The target is a galectin from Anopheles, or possibly one domain of it, and belongs to a family of sugar-binding proteins. The site considered here spans several strands and their adjoining loops, mixing charged side chains with hydrophobic ones.

Target sequence: MALMLPIFNPEMPCLGAILGGLQPGKKIIVQGTLTADRFNINLQYGPEVDPRDDTALHLSIRPGDRRIVRNTYVDQCWQDEERSGGCPISTGEPFTLEIRVKDTHYSIRFNDEKYCTFSHRMPFEMVNFIHLGAGASIDSVLETF

Starting antibody Fv: VH: QVQLQESGPGLVKPSETLSLTCTVSGFSQSRHDWHWVRQAPGKGLEWLGVIKDDGYTYYNTPFTSRLTISVDTSKNQFSLKLSSVTAADTAVYYCARKDVATGDHWGQGTLVTVSS VL: EIVLTQSPDFQSVTPKEKVTITCRASQSIGLYLHWYQQKPDQSPKLLIKHTSILESGIPSRFSGSGSGTDFTLTINSLEAEDAATYYCQQYYSNSWTFGQGTKLEIK

Here is the predicted structure of the unmutated complex.
């Protein structure tokens, strides 16, 4: 069952419903602490995770590998990975993730520091769910302008 | 811990500009939304406007022609200017910072009286 | 603009009674609602954040519930110190709005 936002201290993994889809100027803010060497966040077209619905932005945070993988998932297939920039957060460290929707790309920040951009490969207006996988303790998830 | 303090003249003459400053002390991140709210004596809370973390401003509709909210990051200060004031603008003025996780932080408020 | 309408505007209550204050939003705001308490000559004090989360130091007799457009603040066993004006506030949109307030007095 999808949770209504804002979400505080959810059981993990969790699924949040995004009201009205994404639009320019909207941001998703996730605050938490990594508890494992892999933690995935997905902005999805629908609520399903097995098989996973089409995903407009997949973030796979991998501190042990010193990277964060960005990708899309379309028709049950992963597309081209973007892996540059290292991993600015560590297991056991509190973090704030901001995903801000722009006309041409997502702007991604960790701890108020610009990390990367990710050009839109899929329409952002159809994103209506955020899924947060196991691997972090989450304090909050919200969407706001 | 973040603390907000409003300052400015307590008395303003009709038709002049009300000018207030909110000073932030303790830890402050430059990327916050900063709001102004007021309360006339015996009345409810009235939102005035916000300056967003990206610099855009949004004002409550009755104030769009008279209100300016600005930030001076070098002084860690946020300002309110309300032009052409009347007695109806007499109120306690609060500044507030949006904080999603811990709830919003409010200043102590400062009374501004509009009188000749 | 998101309008918040509180009910009632005023209530005179007896200590130990249960008090319920409602806040209705003109459109869905998810769970993006705070409740504030304000005593005379004081600034507003955050009671309940995010619809249902008690602020630190607030007595457990206070609770919040609801979602979407309909929200409720409950004082389960009223105490004399709870005489105050209560405001709901939405913080989802760029433009905050407040309910008109509910004044509670002790009989």
């Amino acid at each position: 069952m999808a949770l209504m936002l804002p979400i505080f201290n959810p059981e993990m993994p969790c699924l949040g419903a995004i009201l009205g889809g994404l639009q320019p100027g909207k941001k998703i803010i996730v605050q938490g602490t990594l508890t494992a060497d892999r933690f995935n966040i997905n902005l999805q077209y629908g609520p399903e995770v097995d098989p996973r619905d089409d995903t407009a932005l997949h973030l796979s945070i991998r501190p042990g590998d010193r990277r964060i993988v960005r990708n899309t998932y379309v028709d049950q297939c992963w597309q081209d990975e973007e892996r540059s920039g290292g991993c600015p957060i560590s297991t056991g460290e509190p973090f704030t993730l901001e995903i801000r929707v722009k006309d041409t790309h997502y702007s991604i920040r960790f701890n108020d520091e610009k990390y990367c951009t990710f050009s839109h490969r899929m329409p952002f207006e159809m994103v209506n769910f955020i899924h947060l996988g196991a691997g972090a303790s989450i304090d909050s998830v919200l969407e706001t302008f | 811990q973040v603390q907000l303090q409003e300052s400015g003249p307590g008395l303003v003459k009709p038709s002049e500009t009300l000018s207030l400053t909110c000073t932030v002390s303790g830890f402050s991140q430059s990327r916050h939304d900063w709001h102004w709210v007021r309360q006339a004596p015996g009345k409810g809370l009235e939102w005035l406007g916000v300056i967003k973390d990206d610099g855009y401003t949004y004002y409550n509709t009755p104030f769009t022609s008279r209100l300016t909210i600005s930030v001076d990051t070098s002084k860690n200060q946020f300002s309110l200017k309300l032009s052409s004031v009347t007695a109806a603008d007499t109120a306690v003025y609060y500044c507030a910072r949006k904080d999603v996780a811990t709830g919003d932080h409010w200043g102590q408020g400062t009374l501004v009286t509009v009188s000749s | 603009e998101i309008v918040l309408t509180q009910s009632p505007d005023f209530q005179s209550v007896t200590p130990k009674e249960k008090v319920t204050i409602t806040c209705r939003a003109s459109q869905s705001i998810g769970l993006y609602l705070h409740w504030y308490q304000q005593k005379p000559d004081q600034s507003p004090k955050l009671l309940i954040k995010h619809t249902s989360i008690l602020e630190s130091g607030i007595p457990s007799r206070f609770s919040g519930s609801g979602s979407g457009t309909d929200f409720t603040l409950t004082i389960n066993s009223l105490e004399a110190e709870d005489a105050a004006t209560y405001y709901c506030q939405q913080y989802y949109s760029n433009s905050w709005t407040f309910g008109q307030g509910t004044k509670l007095e002790i009989k």

Binder residues carry the prefix H: (heavy chain) or L: (light chain), and target residues carry none. Numbering is sequential along each chain and follows no antibody scheme. All structures and outcomes come from computational prediction, not from measurement. Each mutant is built on and compared with the incumbent, the best design so far.

## Mutant 1

The substitution is Y to S at position L:92 in CDR-L3, where the tyrosine hydrogen-bonds to K26. With serine in place, predicted binding falls. No reliable pose emerges, but serine is probably too short to stand in for tyrosine.

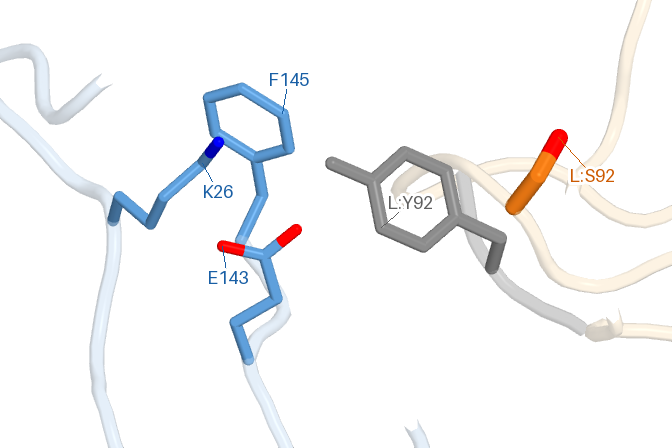
Y to S at L:92 near K26, E143 and F145, with the old side chain gray, the new orange and target residues blue. Each close-up shows one of several predicted models, with close polar atoms joined by dashes; the text counts only contacts that most of the models share.

## Mutant 2

In CDR-L1, G to R at position L:30 accompanies Y to P at L:32. The glycine grazes M4, L5 and L19; the tyrosine lies against L5, P6 and E143, hydrogen-bonding to the E143 backbone. This mutant is expected to bind far less tightly than the incumbent. Its placement is uncertain, though proline could distort the loop or arginine crowd it.

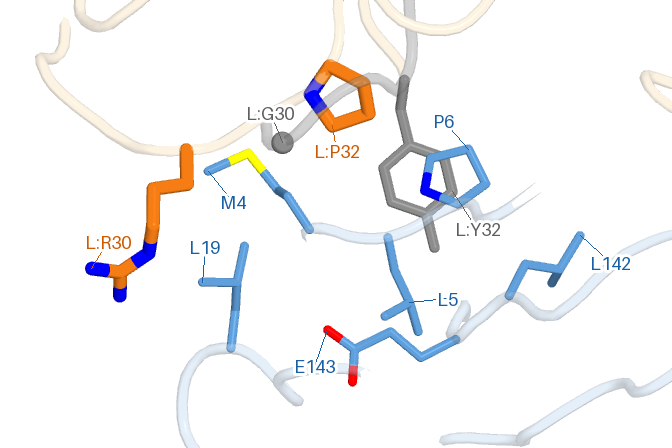
G to R at L:30 and Y to P at L:32, near M4, L5, P6 and E143.

## Mutant 3

N to R at position L:94 replaces a CDR-L3 residue resting on F145. All told, the mutant is predicted to bind more strongly, and becomes the incumbent. Arginine keeps the F145 contact and hydrogen-bonds to the P24 backbone, so its reach probably helps. Elsewhere, L:L31 gains packing against L5, while the links from H:D54 to R100 and L:Y92 to K26 disappear.

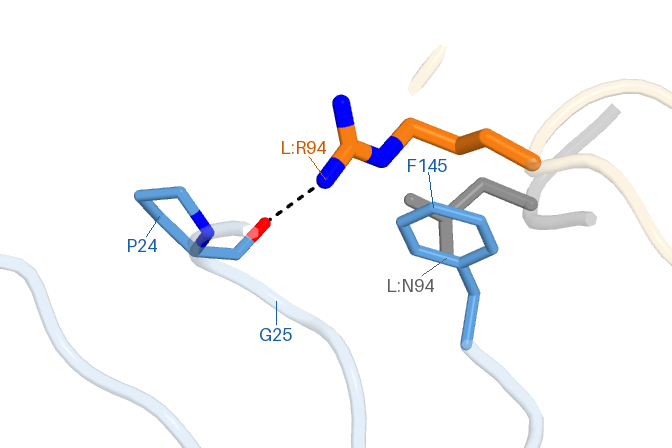
N to R at L:94, near P24, G25 and F145.

## Mutant 4

D to W at position H:53 removes CDR-H2 salt bridges to K27 and R100, while Y to N at L:32 removes the ring against L5, P6 and E143. With both in place, predicted binding falls sharply. No dependable structure shows whether lost charge pairing or lost packing matters more.

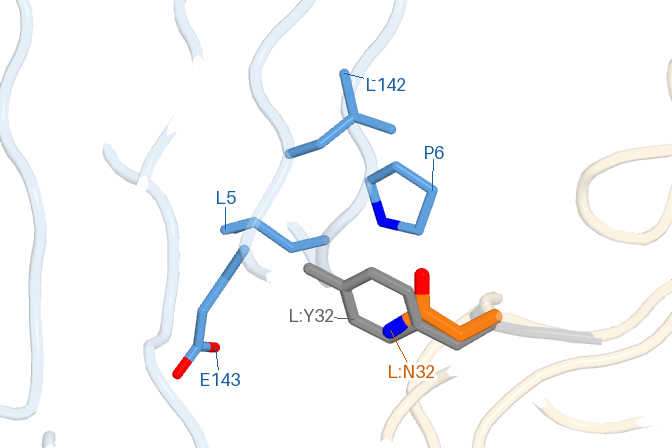
Y to N at L:32, near L5, P6 and E143.

## Mutant 5

D to T at position H:53 neutralizes the partner of K27 and R100, and R to N at L:94 reverts the residue touching P24 and F145. The mutant is expected to bind far less tightly than the incumbent, and its pose is unresolved. The drop exceeds the earlier gain from arginine, suggesting that the aspartate also contributes.

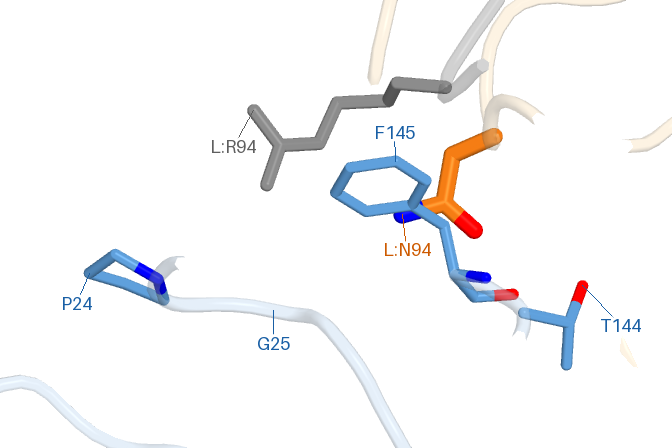
R to N at L:94, near P24, G25 and F145.

## Mutant 6

S to F at position L:28 joins Y to T at L:92. The CDR-L1 serine only brushes L19, whereas the tyrosine now rests on L19 and hydrogen-bonds to its backbone. Overall, computed binding is much weaker. No pose is trustworthy, but shortening L:92 may be costly, as with serine.

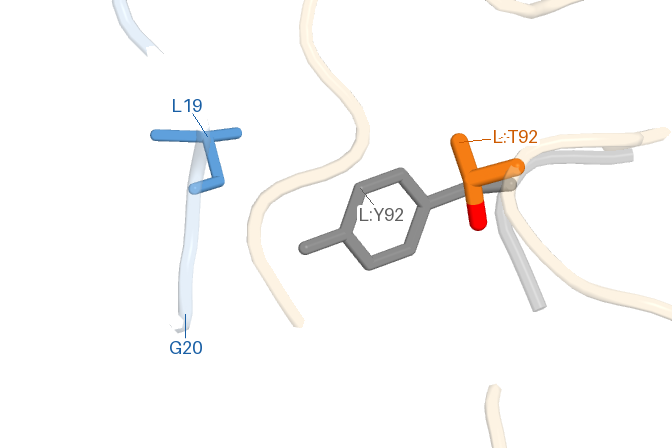
Y to T at L:92, near L19 and G20.

## Mutant 7

R to M at position L:94 replaces the arginine contacting the P24 backbone and F145. With methionine in place, predicted binding drops steeply. Methionine still lies against F145 but cannot donate the hydrogen bond, which suggests that this position needs a polar tip as well as length.

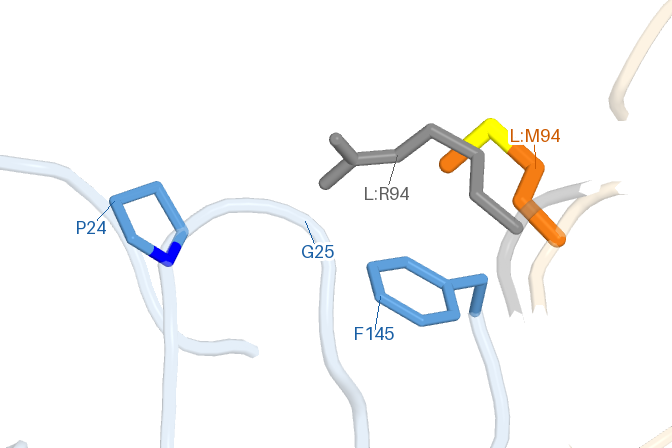
R to M at L:94, near P24, G25 and F145.

## Mutant 8

A to S at position H:101 in CDR-H3 comes with G to I at L:30. The alanine has no steady contact, and the glycine skims M4, L5 and L19. This mutant is expected to bind far more tightly than the incumbent, and both substitutions are carried forward.

The serine hydrogen-bonds to T96 and D112, while the isoleucine only grazes L5 and P6. The pose shifts: H:D33 forms salt bridges with K27 and R100, H:R31 escapes the like charges of R100 and R109, and H:K52 loses its bond to the F145 backbone. Better charge pairing plausibly contributes, although neither substitution can be credited separately.

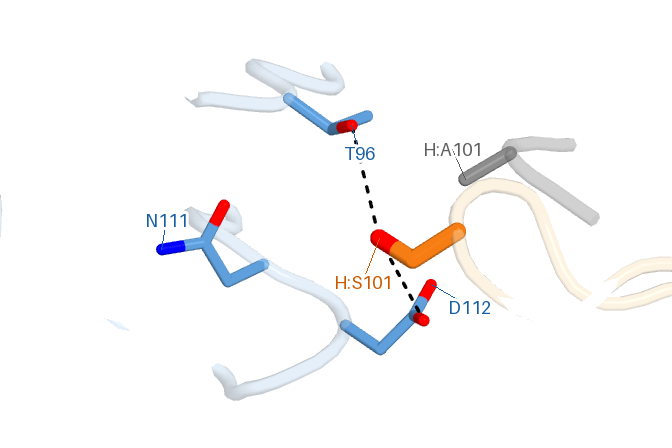
A to S at H:101, near T96, N111 and D112.

## Mutant 9

CDR-H2 receives K to Q at position H:52 and D to K at H:53. The original lysine sits near the like-charged K27; the aspartate now pairs with R100, K102 and R109. All told, the mutant is predicted to bind much more weakly. Glutamine makes only glancing contact. The new lysine reaches E98 and D112 but lies close to R100 and R109, and CDR-H3 loses backbone hydrogen bonds to D112. Repulsion from the basic patch probably outweighs the new salt bridges.

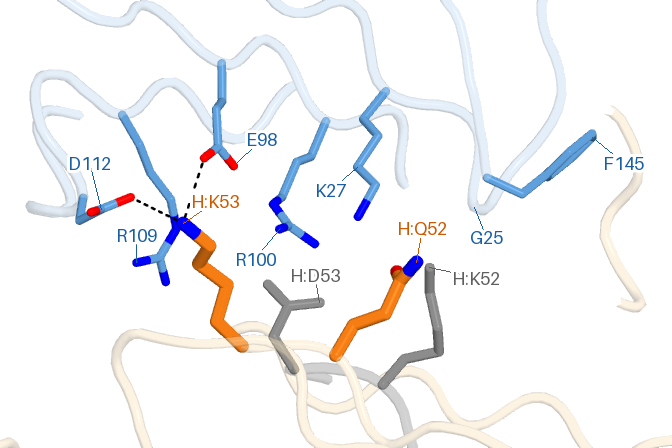
K to Q at H:52 and D to K at H:53, near K27, E98, R100, R109 and D112.

## Mutant 10

K to Y at position H:52 removes the positive charge beside K27, and Y to R at L:32 replaces the ring contacting P6, E143 and T144. With both in place, predicted binding rises, and this mutant becomes the incumbent.

The arginine forms a salt bridge with E143 and hydrogen-bonds to the L5 backbone, while the new tyrosine lightly brushes G25, K27 and F145. H:S30 gains a bond to the D112 backbone, L:R94 one to Q23, and L:I30 settles against M4, although H:V100 loses its T96 and D112 contacts. The gain may reflect added attraction, relieved repulsion or both.

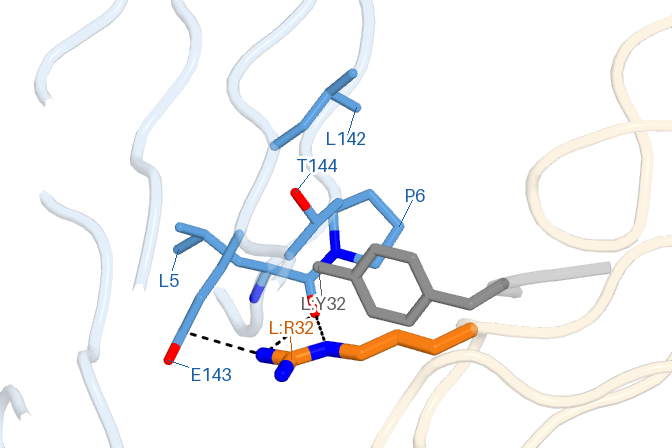
Y to R at L:32, near L5, P6, E143 and T144.

## Mutant 11

CDR-H1 takes S to A at position H:28, which has no persistent contact, and D to N at H:33, which pairs with K27 and R100. The mutant is expected to bind far less tightly than the incumbent. It cannot be placed reliably, but lost charge is the likelier cause, since asparagine nearly preserves the shape of aspartate.

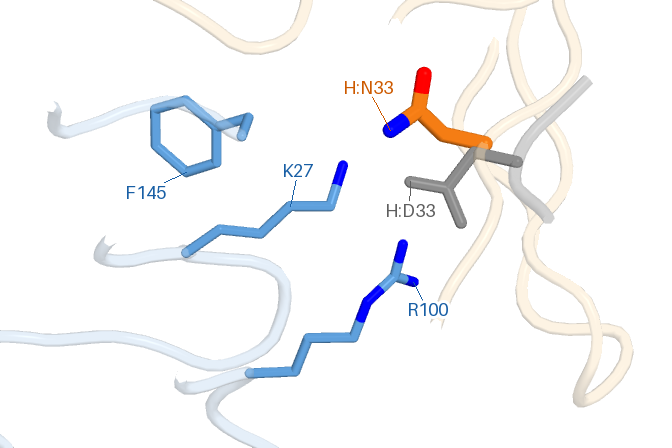
D to N at H:33, near K27, R100 and F145.

## Mutant 12

D to M at position H:33 removes the same salt bridges, while V to L at H:100 enlarges a CDR-H3 residue seated on I29 and Q31. Altogether, modelled binding is much weaker, with no settled pose. The missing carboxylate could again be responsible, leaving the effect of leucine unknown.

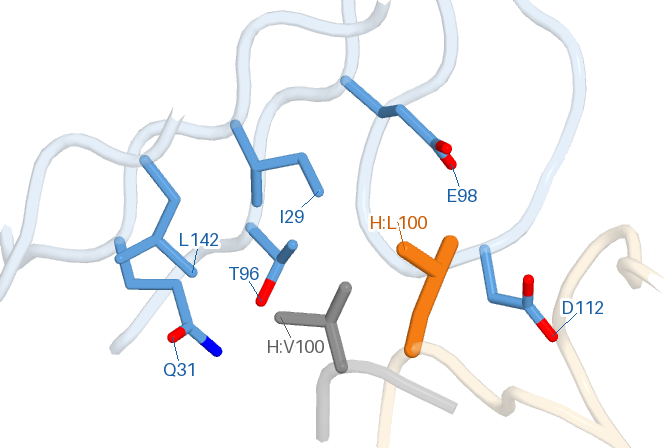
V to L at H:100, near I29, Q31 and L142.

## Mutant 13

L to V at position L:31 alters a contact with P6, and R to L at L:94 replaces the partner of Q23, P24 and F145. With these in place, predicted binding falls markedly. Valine still meets P6 and leucine F145, but the arginine's hydrogen bonds vanish, as does that of H:S30. The resemblance to the methionine mutant points toward L:94.

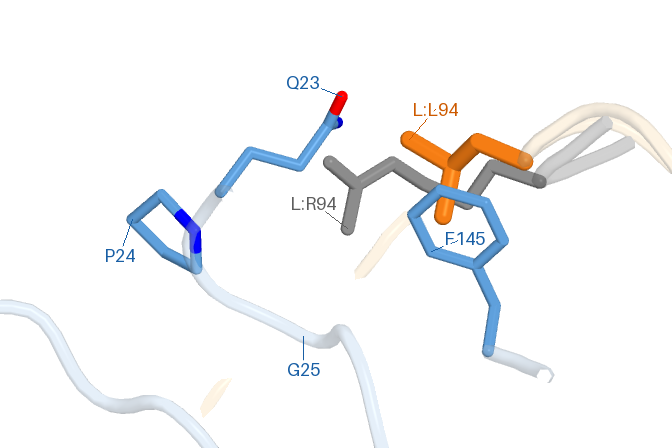
R to L at L:94, near Q23, P24 and F145.

## Mutant 14

Q to R at position H:29 changes a CDR-H1 residue that scarcely reaches E113, and Y to R at L:91 changes a CDR-L3 ring lying on T144. This mutant is expected to bind far less tightly than the incumbent. Without a credible pose, the contacts do not explain the loss.

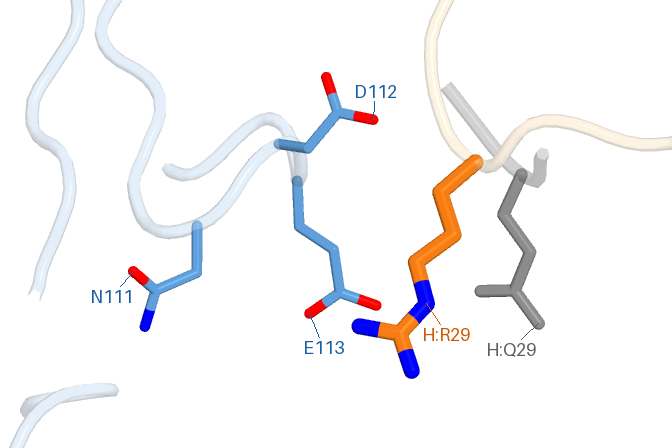
Q to R at H:29, near N111, D112 and E113.

## Mutant 15

I to G at position L:30 removes the side chain against M4, while R to F at L:32 replaces the partner of E143 and the L5 backbone. All told, the mutant is predicted to bind much more weakly. Glycine makes no lasting contact, and phenylalanine rests on E143 without either polar interaction. Both losses may matter, along with those of heavy-chain contacts to D112 and Q31.

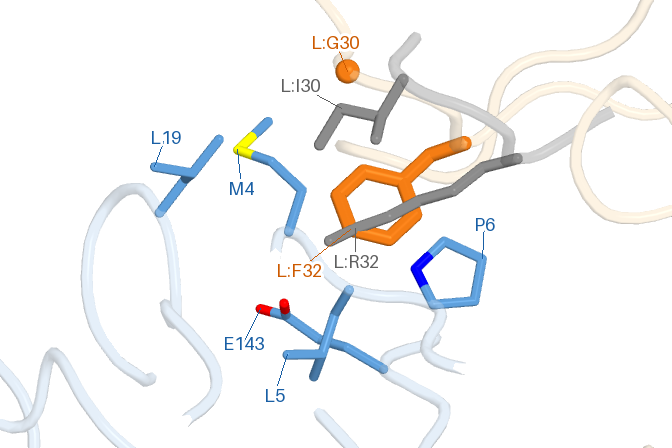
I to G at L:30 and R to F at L:32, near M4, L5 and E143.

## Mutant 16

Y to M at position H:52 replaces a ring skimming G25, K27 and F145, and R to I at L:32 removes the bonds to L5 and E143. With the pair in place, computed binding drops sharply. Methionine lies against G25 and isoleucine against E143, while the same heavy-chain contacts disappear. Hydrophobic packing seems a poor replacement for the salt bridge, although the substitutions are not separated.

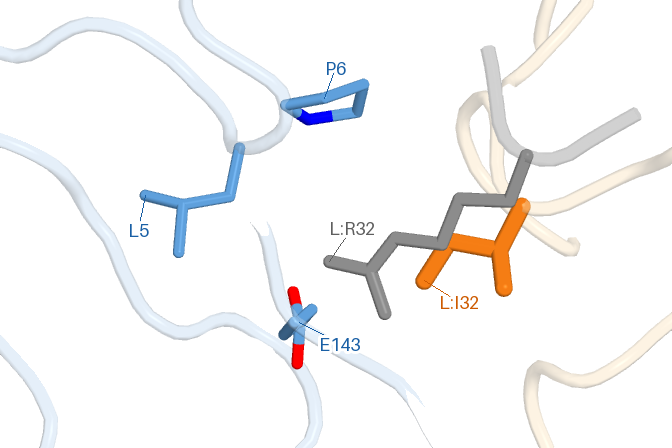
R to I at L:32, near L5, P6 and E143.

## Mutant 17

R to F at position L:32 and R to N at L:94 replace the arginine contacting L5 and E143 and the one contacting Q23, P24 and F145. The mutant is expected to bind far less tightly than the incumbent. Its pose is indeterminate, but the result fits the earlier losses on replacing either arginine.

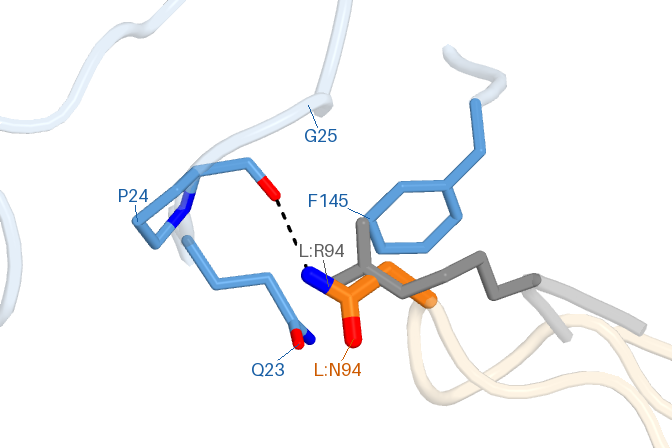
R to N at L:94, near Q23, P24 and F145.

## What the predictions favor

The best design overall is mutant 10, predicted to bind far more strongly than the start through a confidently modelled interface. It carries K to Y at H:52, A to S at H:101, G to I at L:30, Y to R at L:32 and N to R at L:94.

Final sequence: VH: QVQLQESGPGLVKPSETLSLTCTVSGFSQSRHDWHWVRQAPGKGLEWLGVIYDDGYTYYNTPFTSRLTISVDTSKNQFSLKLSSVTAADTAVYYCARKDVSTGDHWGQGTLVTVSS VL: EIVLTQSPDFQSVTPKEKVTITCRASQSIILRLHWYQQKPDQSPKLLIKHTSILESGIPSRFSGSGSGTDFTLTINSLEAEDAATYYCQQYYSRSWTFGQGTKLEIK

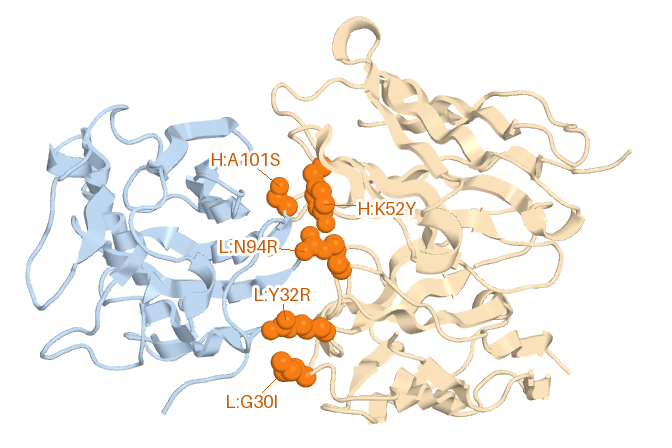
The final complex, with the target pale blue, the binder pale orange and side chains differing from the start as orange spheres.

On the heavy chain, the predictions favor carboxylates facing the target's basic patch. H:D33 pairs with K27 and R100, H:D53 with R100, K102 and R109, and H:D54 with K102. Nearby, H:V100 covers I29 and Q31, while H:S30 and H:R31 hydrogen-bond to D112 and R109. Tyrosine at H:52 and serine at H:101 belong to favorable pairs of substitutions, so their individual worth remains open.

On the light chain, the predictions favor long hydrogen-bond donors: arginine at L:94 for Q23 and the P24 backbone and, on evidence from paired substitutions only, arginine at L:32 for E143 and the L5 backbone. Aliphatic and aromatic side chains supply the surrounding packing, with L:I30 on M4, L:L31 on P6, L:H50 and L:I53 on F8, and L:Y91 on T144.

The changes to avoid, by these predictions, are removing the negative charge at H:33 or H:53, shortening L:Y92, and exchanging either of these light-chain arginines for a hydrophobic residue that keeps the packing but gives up the polar bonds.